# Designing a minibinder for a suppressor of fused domain protein

The target is a suppressor of fused domain protein from the Bacillus cereus group.

Target sequence: MLYVLEFPKNEDRPVWTYVTLGMSAEYMTNGAKGELIWLNANRNDEIIDLLAGLAHYPFIDETSFDYGDTISNADAESDFSMNVLLVSPAVIEAGESPELMEFFEEKELDLFWLLSIHQAEKEYMMEQGDGDISVLFDLWLEKEIDTETFCDPYRLSTV

Starting minibinder: MRIIVIDGKSEIREIVEVENNVEEIKETLKELTQRFQTQKKMLKIFLIENGMEDKIEELDEILR

Computed backbone of the complex, before any changes:
């Protein structure tokens, strides 16, 4: 069984949270298992459809997600203004939703944060950081970008 | 909060609204899982009894 869990935003956590449950029932080709998480400033049912497809993708195409991977959204008709999904560790929201964290307290499970970024941000990561995600997070920390801004589907590029 | 049930073809099967607490969410997931396993078992028995065993793989994909 595959589920998508939708958690509404609140004053302490100003983003809608979408997380898969059931993708981790099987190992991907790289030997990892985990779930997908998507944080969004607004409620958006299209995220459910996207996660439903992406959660099956490694098993249909016999591939895997790994941190630092990027997924190009070639469909320009998407409601998402940014055209790249970055597969990131889910480090920002772990301490702010105890209920969510109880589902993922098992440490053998990866939580793949799908973060929308601009093509220019991907190029910055590849050129300046040789594919290391940390150069983007260092940039965003320096610019004091908050969670709601990270999760705004219409945010401007930071580079 | 919502629990959205996804089938093996990445389609939404059901949406359930639940209280945002761990116990209610877990109980609802158990009920959903148990109900679908029962329905899956009953439909497989129906397919076998009607000589339609060749459809069981399609069923497993849909109800996965």
């Amino acid at each position: 069984m595959l589920y998508v869990l939708e958690f509404p935003k609140n004053e302490d956590r100003p983003v809608w949270t979408y997380v898969t449950l059931g993708m981790s029932a099987e190992y991907m080709t790289n030997g990892a298992k985990g779930e997908l998480i998507w944080l969004n400033a607004n409620r958006n049912d299209e995220i459910i459809d996207l996660l439903a497809g992406l959660a099956h993708y490694p098993f249909i195409d016999e591939t895997s997600f790994d941190y630092g991977d990027t997924i190009s959204n070639a469909d320009a008709e998407s409601d998402f203004s940014m055209n790249v999904l970055l597969v990131s560790p889910a480090v920002i929201e772990a301490g702010e939703s105890p209920e969510l964290m109880e589902f993922f307290e098992e440490k053998e499970l990866d939580l793949f944060w799908l973060l929308s970024i601009h093509q220019a941000e991907k190029e910055y990561m590849m050129e300046q950081g040789d594919g290391d995600i940390s150069v983007l997070f260092d940039l965003w920390l320096e610019k004091e970008i908050d969670t709601e801004t990270f999760c705004d589907p219409y945010r401007l590029s930071t580079v | 909060m919502r629990i959205i049930v996804i089938d093996g073809k990445s389609e939404i099967r059901e949406i359930v609204e639940v209280e945002n607490n761990v116990e209610e969410i877990k109980e609802t997931l158990k009920e959903l899982t148990q109900r679908f396993q029962t329905q899956k078992k009953m439909l497989k028995i129906f397919l076998i009894e009607n000589g339609m065993e060749d459809k069981i793989e399609e069923l497993d994909e849909i109800l996965r």

Every structure and binding effect described here is predicted by computation, not measured.

## Step 1: S10G+R64Q

Should I expect S10G+R64Q to leave binding intact, or change it?

Expect a change for the worse, so the starting design stays. Binder S10 hydrogen-bonds to target H56 and the backbone of target A52, but glycine, lacking a side chain, only grazes them. Neutral glutamine gives up binder R64's salt bridge with target E26, and the pose shifts. Either loss could be responsible.

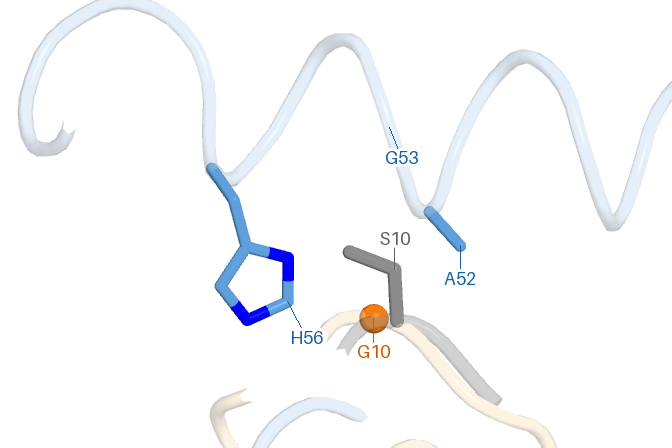
S10G beside target A52, G53 and H56, with the old side chain gray, the new one orange and target residues blue. Throughout, dashed lines are the polar contacts of just the one model drawn; a bond that most other predictions lack is treated as absent in the text.

## Step 2: D60E

Could D60E boost predicted affinity?

No, it likely reduces it. Neither acid holds a steady target contact from the binder's third helix, yet the pose moves. Binder I25 and K26 leave target F103, while binder T38 reaches it. The contacts do not explain why a slightly longer side chain does this.

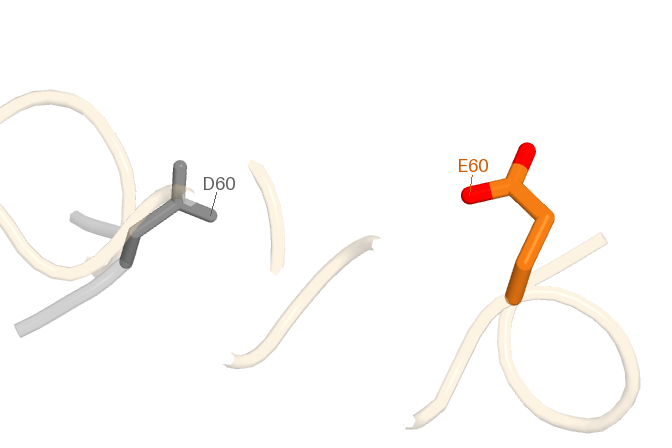
D60E, with the old binder laid onto the new pose.

## Step 3: I6V+R13L

Is I6V+R13L predicted to bind more tightly than the best design so far?

Yes, and both substitutions are carried forward. In the binder's first strand, the smaller valine keeps the backbone hydrogen bond to target L2 and the packing against target L2 and A52, losing target V4. In the second strand, leucine brushes target M1, where arginine had no lasting contact. A nonpolar neighbour may suit that methionine, but neither substitution is tested alone.

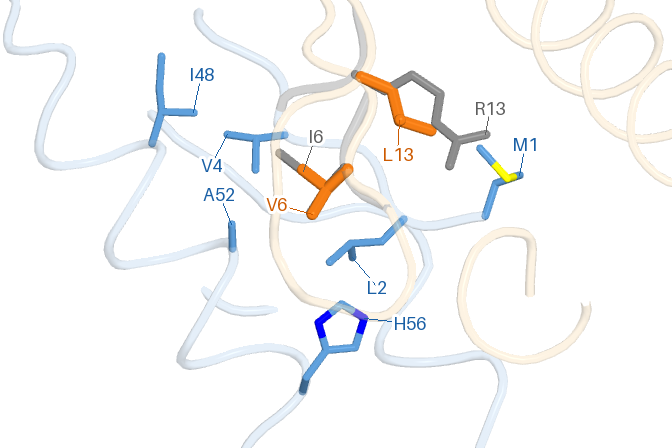
I6V+R13L with target M1, L2, V4 and A52.

## Step 4: K41D+I62F

Is K41D+I62F predicted to be beneficial, detrimental or neutral?

Strongly detrimental, with no reliable placement on the target. Neither binder K41, in the second helix, nor I62, in the third, has a steady target contact beforehand. The charge reversal or the bulky ring might disturb the binder's fold, but lost contacts offer no explanation.

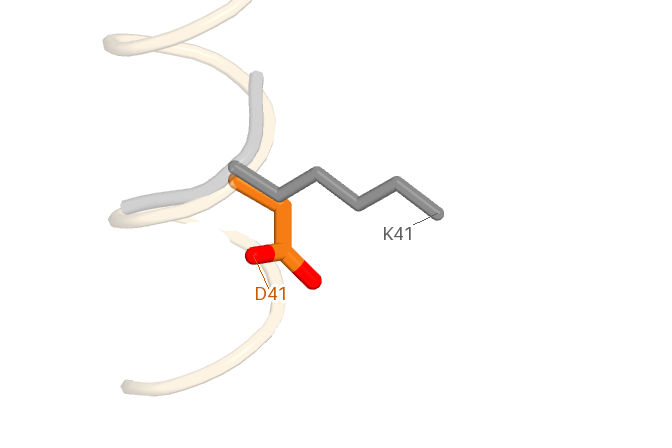
K41D, with no target residue close enough to draw.

## Step 5: D7N

Should I expect D7N to alter binding?

Yes, predicted binding weakens. In the loop after the binder's first strand, aspartate and asparagine both just skim target H56, and binder V5 gains packing on target M1. The negative charge may be useful, though the contacts do not show how.

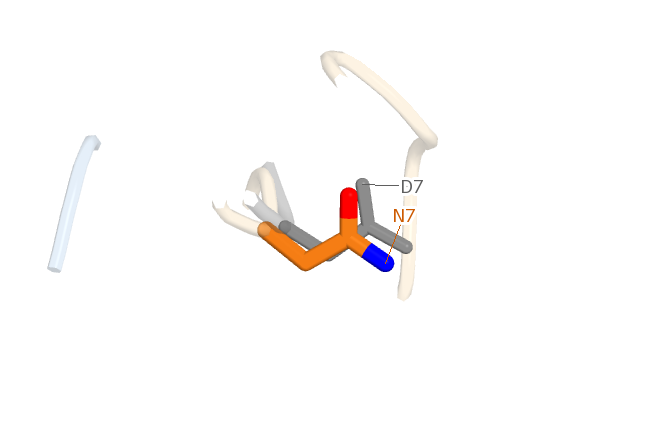
D7N, with no target residue close enough to draw.

## Step 6: I62F

Could I62F on its own raise affinity?

No, predicted binding falls sharply. The ring finds no stable partner on the target, while binder M1, V22 and I25 lose their packing on target L5, E102 and F7, respectively. The effect appears indirect, and this substitution may account for much of step 4's result.

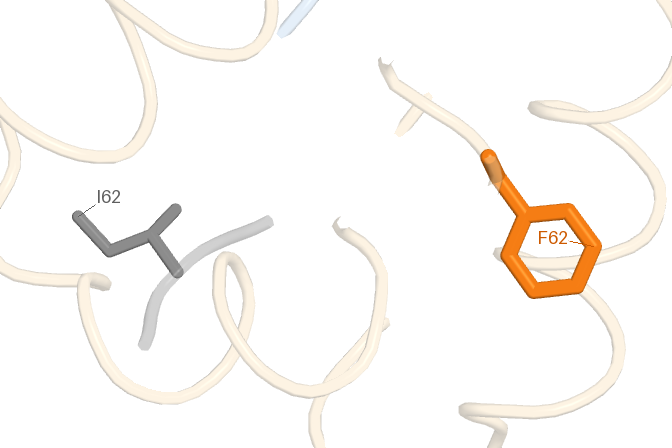
I62F, with the old binder laid onto the new pose.

## Step 7: I4N+S10L+N20R

Does I4N+S10L+N20R bind more tightly in the prediction?

No, it is far weaker, and its position becomes uncertain. Binder I4 pairs its backbone with target V4 and packs against target V4 and I48, a nonpolar setting ill suited to asparagine. Leucine lacks binder S10's hydrogen-bonding hydroxyl, and arginine enlarges binder N20, which lightly touches target F7, P8 and E99. Any of these could contribute.

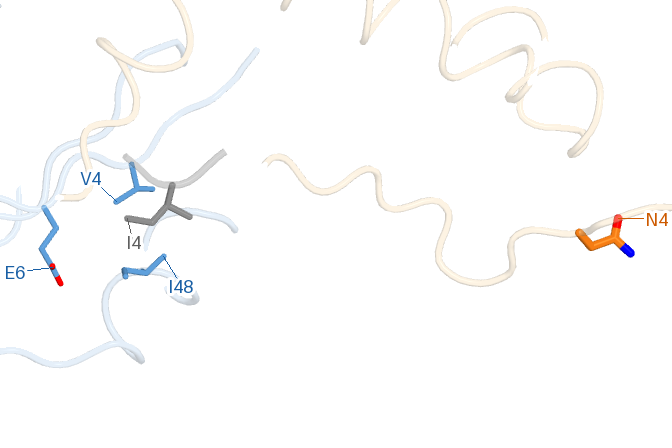
I4N with target V4, E6 and I48, the variant laid onto the earlier pose.

## Step 8: I12T

Which describes the predicted effect of I12T: beneficial, detrimental or neutral?

Detrimental by a wide margin, leaving no trustworthy pose. Binder I12 rests against target I48 from a loop. Threonine is also branched, but smaller and polar, so this patch probably needs a fully hydrophobic cover.

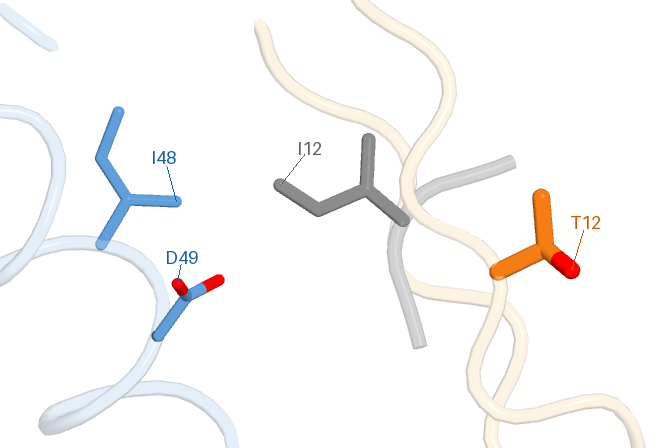
I12T beside target I48 and D49.

## Step 9: K44R+I62F+L63F

Should I expect K44R+I62F+L63F to leave binding as it is?

No, predicted binding improves, and all three are kept. None of the old side chains holds the target steadily, nor does binder R44. Binder F63, however, packs on target M1 and forms a backbone hydrogen bond with it, while binder F62 grazes it. Since I62F alone hurts this same design, the gain needs at least one of its companions, and the contacts point tentatively to L63F.

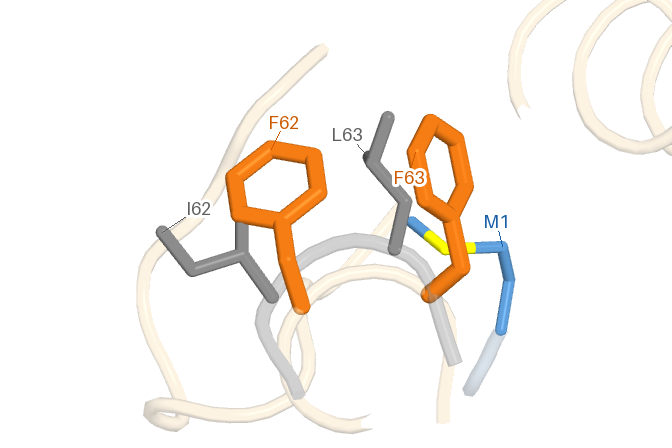
I62F+L63F beside target M1.

## Step 10: D60E

Could D60E boost affinity in the current design?

Yes, predicted binding strengthens, and this becomes the best design so far. Binder position 60 still has no steady contact, but the pose shifts. Binder D7 gains a backbone hydrogen bond with target H56, binder E17 a salt bridge with target R43, and binder L32 packing on target L21. Binder M1 leaves target L5 and E6, and binder I3 leaves target Y3. Given step 2, this substitution's value seems to depend on the surrounding sequence.

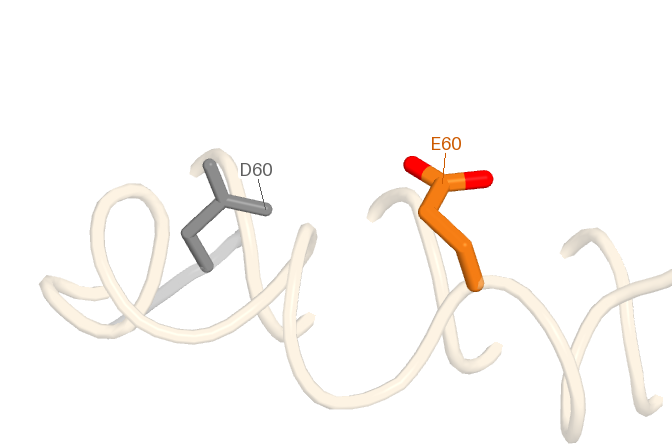
D60E, with the old binder laid onto the new pose.

## Step 11: M1K+V6W+G8E

Is M1K+V6W+G8E predicted to bind more tightly than the best design so far?

No, it is much weaker, with no dependable pose. Lysine puts a charge where binder M1 packs on target F7. Tryptophan may be too large for binder V6's place against target L2 and A52, and glutamate restricts the loop at binder G8, near target H56. Their effects cannot be separated.

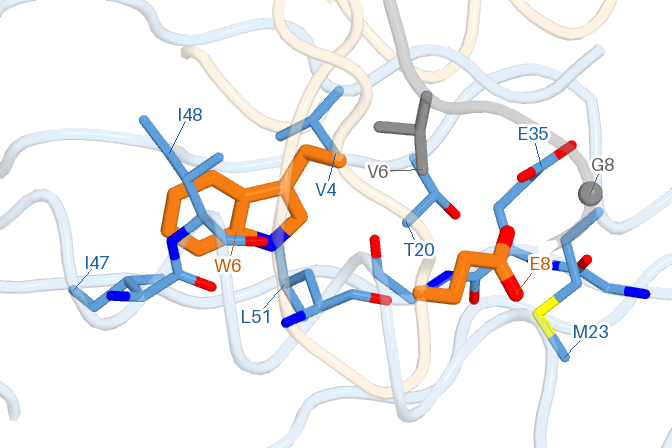
V6W+G8E laid onto the earlier pose, with target residues including V4, I47, I48 and L51.

## Step 12: L47I

Is the predicted effect of L47I beneficial, detrimental or neutral?

Severely detrimental. Binder L47 packs on target F7 from the second helix, whereas isoleucine hardly reaches it, and binder Q39 loses its packing on target L21. The isomers are equally large, so shape probably matters: isoleucine branches nearer the backbone and suits helices less well.

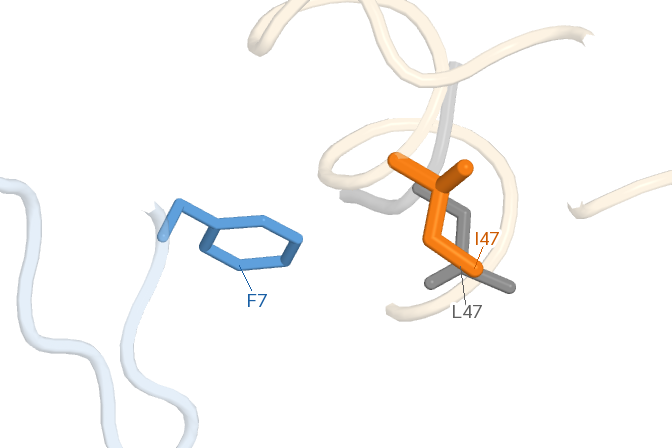
L47I beside target F7.

## Step 13: S10G+K41E+I45N

Should I expect S10G+K41E+I45N to preserve binding or change it?

Expect weaker binding. Glycine again removes binder S10's hydrogen bonds. Binder K41 now packs on target F103, and binder I45 on target L100 and F103, but neither replacement holds on, and the pose shifts. Removing a positive charge near target K107 might help, yet any benefit appears to be outweighed.

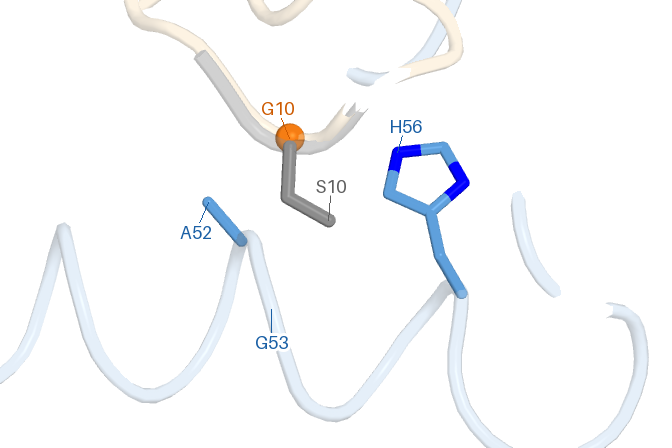
S10G beside target A52, G53 and H56.

## Step 14: M1F+R2L

Could M1F+R2L increase affinity?

No, predicted binding drops steeply, and no pose is convincing. Binder R2 pairs its backbone with target E6 and forms salt bridges with target E6 and D45, which leucine cannot bridge. That is a plausible cause, although phenylalanine may also fit less well than binder M1 against target F7.

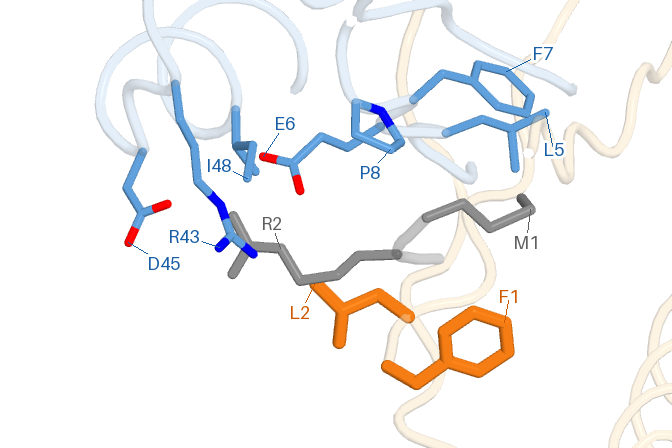
M1F+R2L laid onto the earlier pose, with target E6, F7, R43 and D45.

## Step 15: L43I+F46R

Does the prediction have L43I+F46R binding more tightly?

No, it is weaker. Binder L43 packs on target L21, and binder F46 sits among target L5, F7, V19, L100 and F104. Neither new residue keeps a steady contact, and the pose moves. Arginine is a poor match for such an oily pocket, though isoleucine may share the blame.

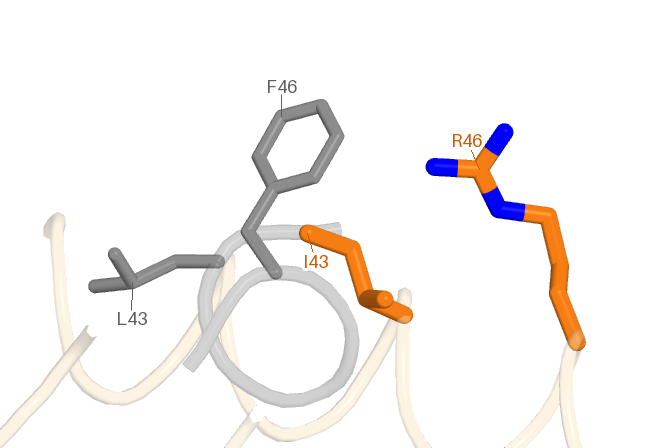
L43I+F46R, with the old binder laid onto the new pose.

## Step 16: G8Y

Is G8Y predicted to be beneficial, detrimental or neutral?

Highly detrimental. Tyrosine, like binder G8, only brushes target H56. The pose shifts, binder D7 loses its hydrogen bond to that histidine, and binder E17 and L32 lose the contacts gained in step 10. The loop may need a backbone shape that glycine adopts most easily.

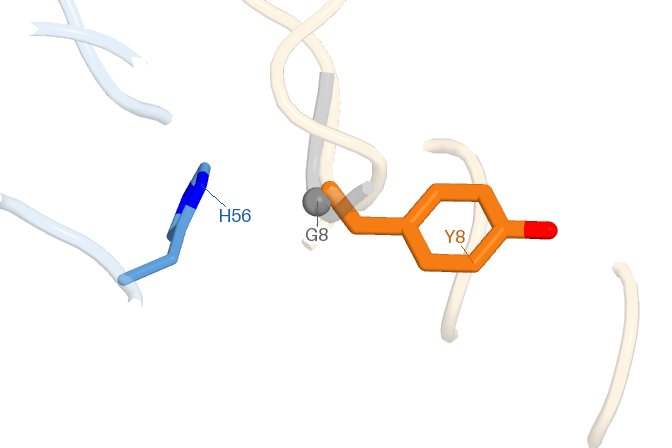
G8Y beside target H56.

## Step 17: L47F

Should I expect L47F to change binding?

Yes, predicted binding gets much worse. Phenylalanine loses binder L47's hold on target F7, and the pose shifts, again undoing contacts gained in step 10. Together with L47I, this suggests that the site needs leucine's particular shape as well as its hydrophobicity.

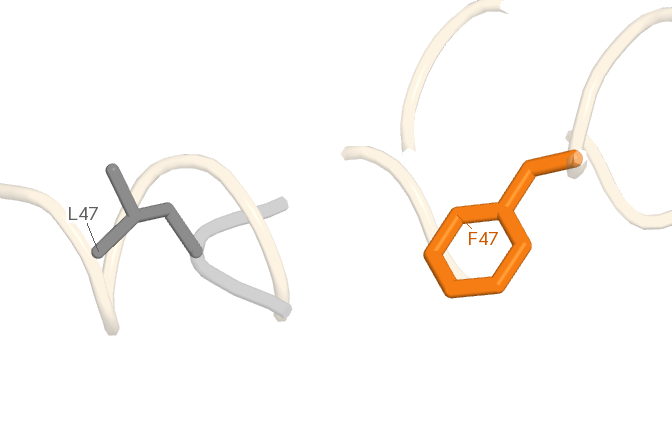
L47F, with the old binder laid onto the new pose.

## Step 18: L29A+L32K+N50T

Could L29A+L32K+N50T strengthen binding?

No, predicted binding is far weaker, with no settled placement. Binder L29 and L32, in the first helix, both pack on target Y3 and L21. Alanine shrinks that nonpolar surface, and lysine adds a charge to it. Threonine may also be too short to replace binder N50, which packs on target F7 and hydrogen-bonds to target R13.

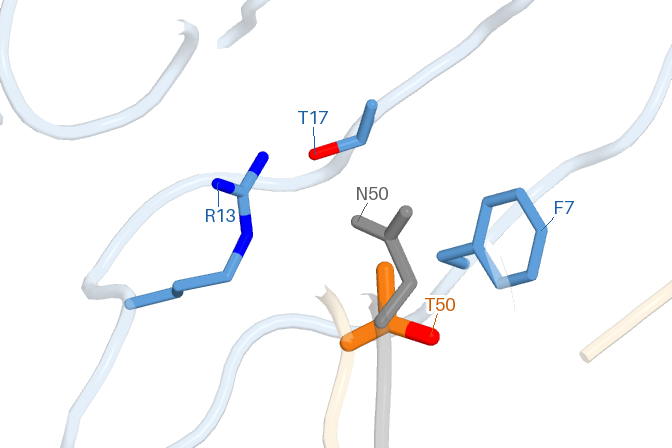
N50T with target F7, R13 and T17.

## Step 19: M1R+I3F+V5W

Is M1R+I3F+V5W predicted to bind more tightly than the best design so far?

No, it is much weaker and cannot be placed reliably. Along the first strand, binder M1 packs on target F7, binder I3 on target L5, and binder V5 on target M1 and Y3. Adding a charge and bulky rings may disrupt the strand pairing, though no single cause is isolated.

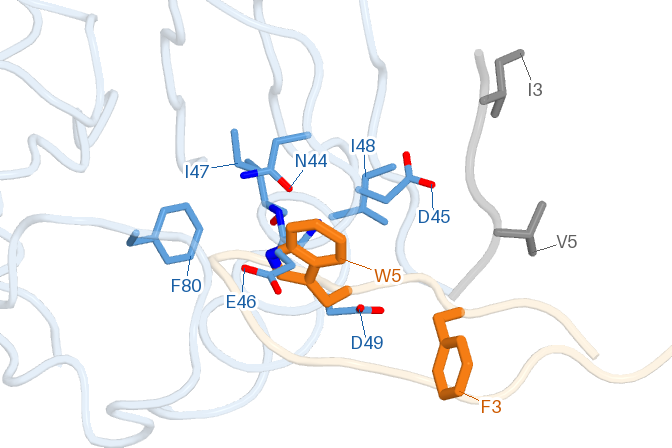
I3F+V5W laid onto the earlier pose, with target residues including D45, I47, I48 and F80.

## What this target wants from a binder

The best design overall comes from step 10 and carries I6V+R13L+K44R+D60E+I62F+L63F. It is predicted to bind far better than the start, with a confidently modelled interface.

Final minibinder: MRIIVVDGKSEILEIVEVENNVEEIKETLKELTQRFQTQKKMLRIFLIENGMEDKIEELEEFFR

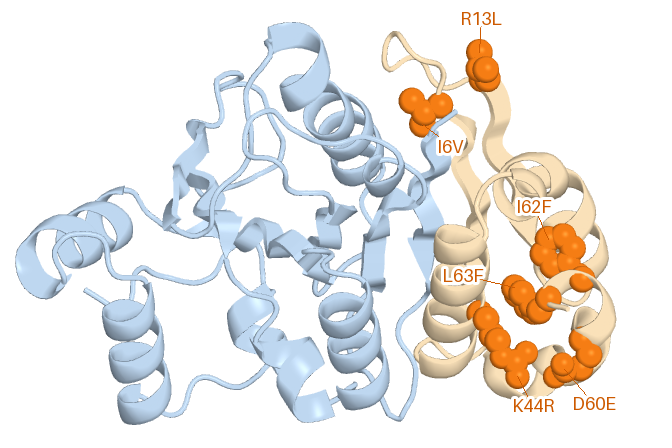
The final complex, with the target pale blue, the binder pale orange and side chains that differ from the start as orange spheres.

The predictions favor a strand that pairs with the target's: binder R2, I4 and V6 make backbone hydrogen bonds with target E6, V4 and L2. They favor modest nonpolar side chains at binder positions 1 and 3 to 6, a positive charge at position 2 for target E6 and D45, and isoleucine at position 12 against target I48. Near target H56, they favor keeping binder D7, the flexible G8 and the hydrogen-bonding S10.

They also favor hydrophobic helix faces: binder L29 and L32 on target Y3 and L21, binder M42 and I45 on target F103, binder F46 in the pocket by target F104, and leucine at binder position 47 against target F7.

The predictions argue against polar or charged residues at the nonpolar contacts and bulky rings in the paired strand, although much of that evidence comes from combined substitutions. Changes in the binder's third helix, such as D60E and I62F, are best not assumed to transfer between designs, because their predicted effects depend on the rest of the sequence.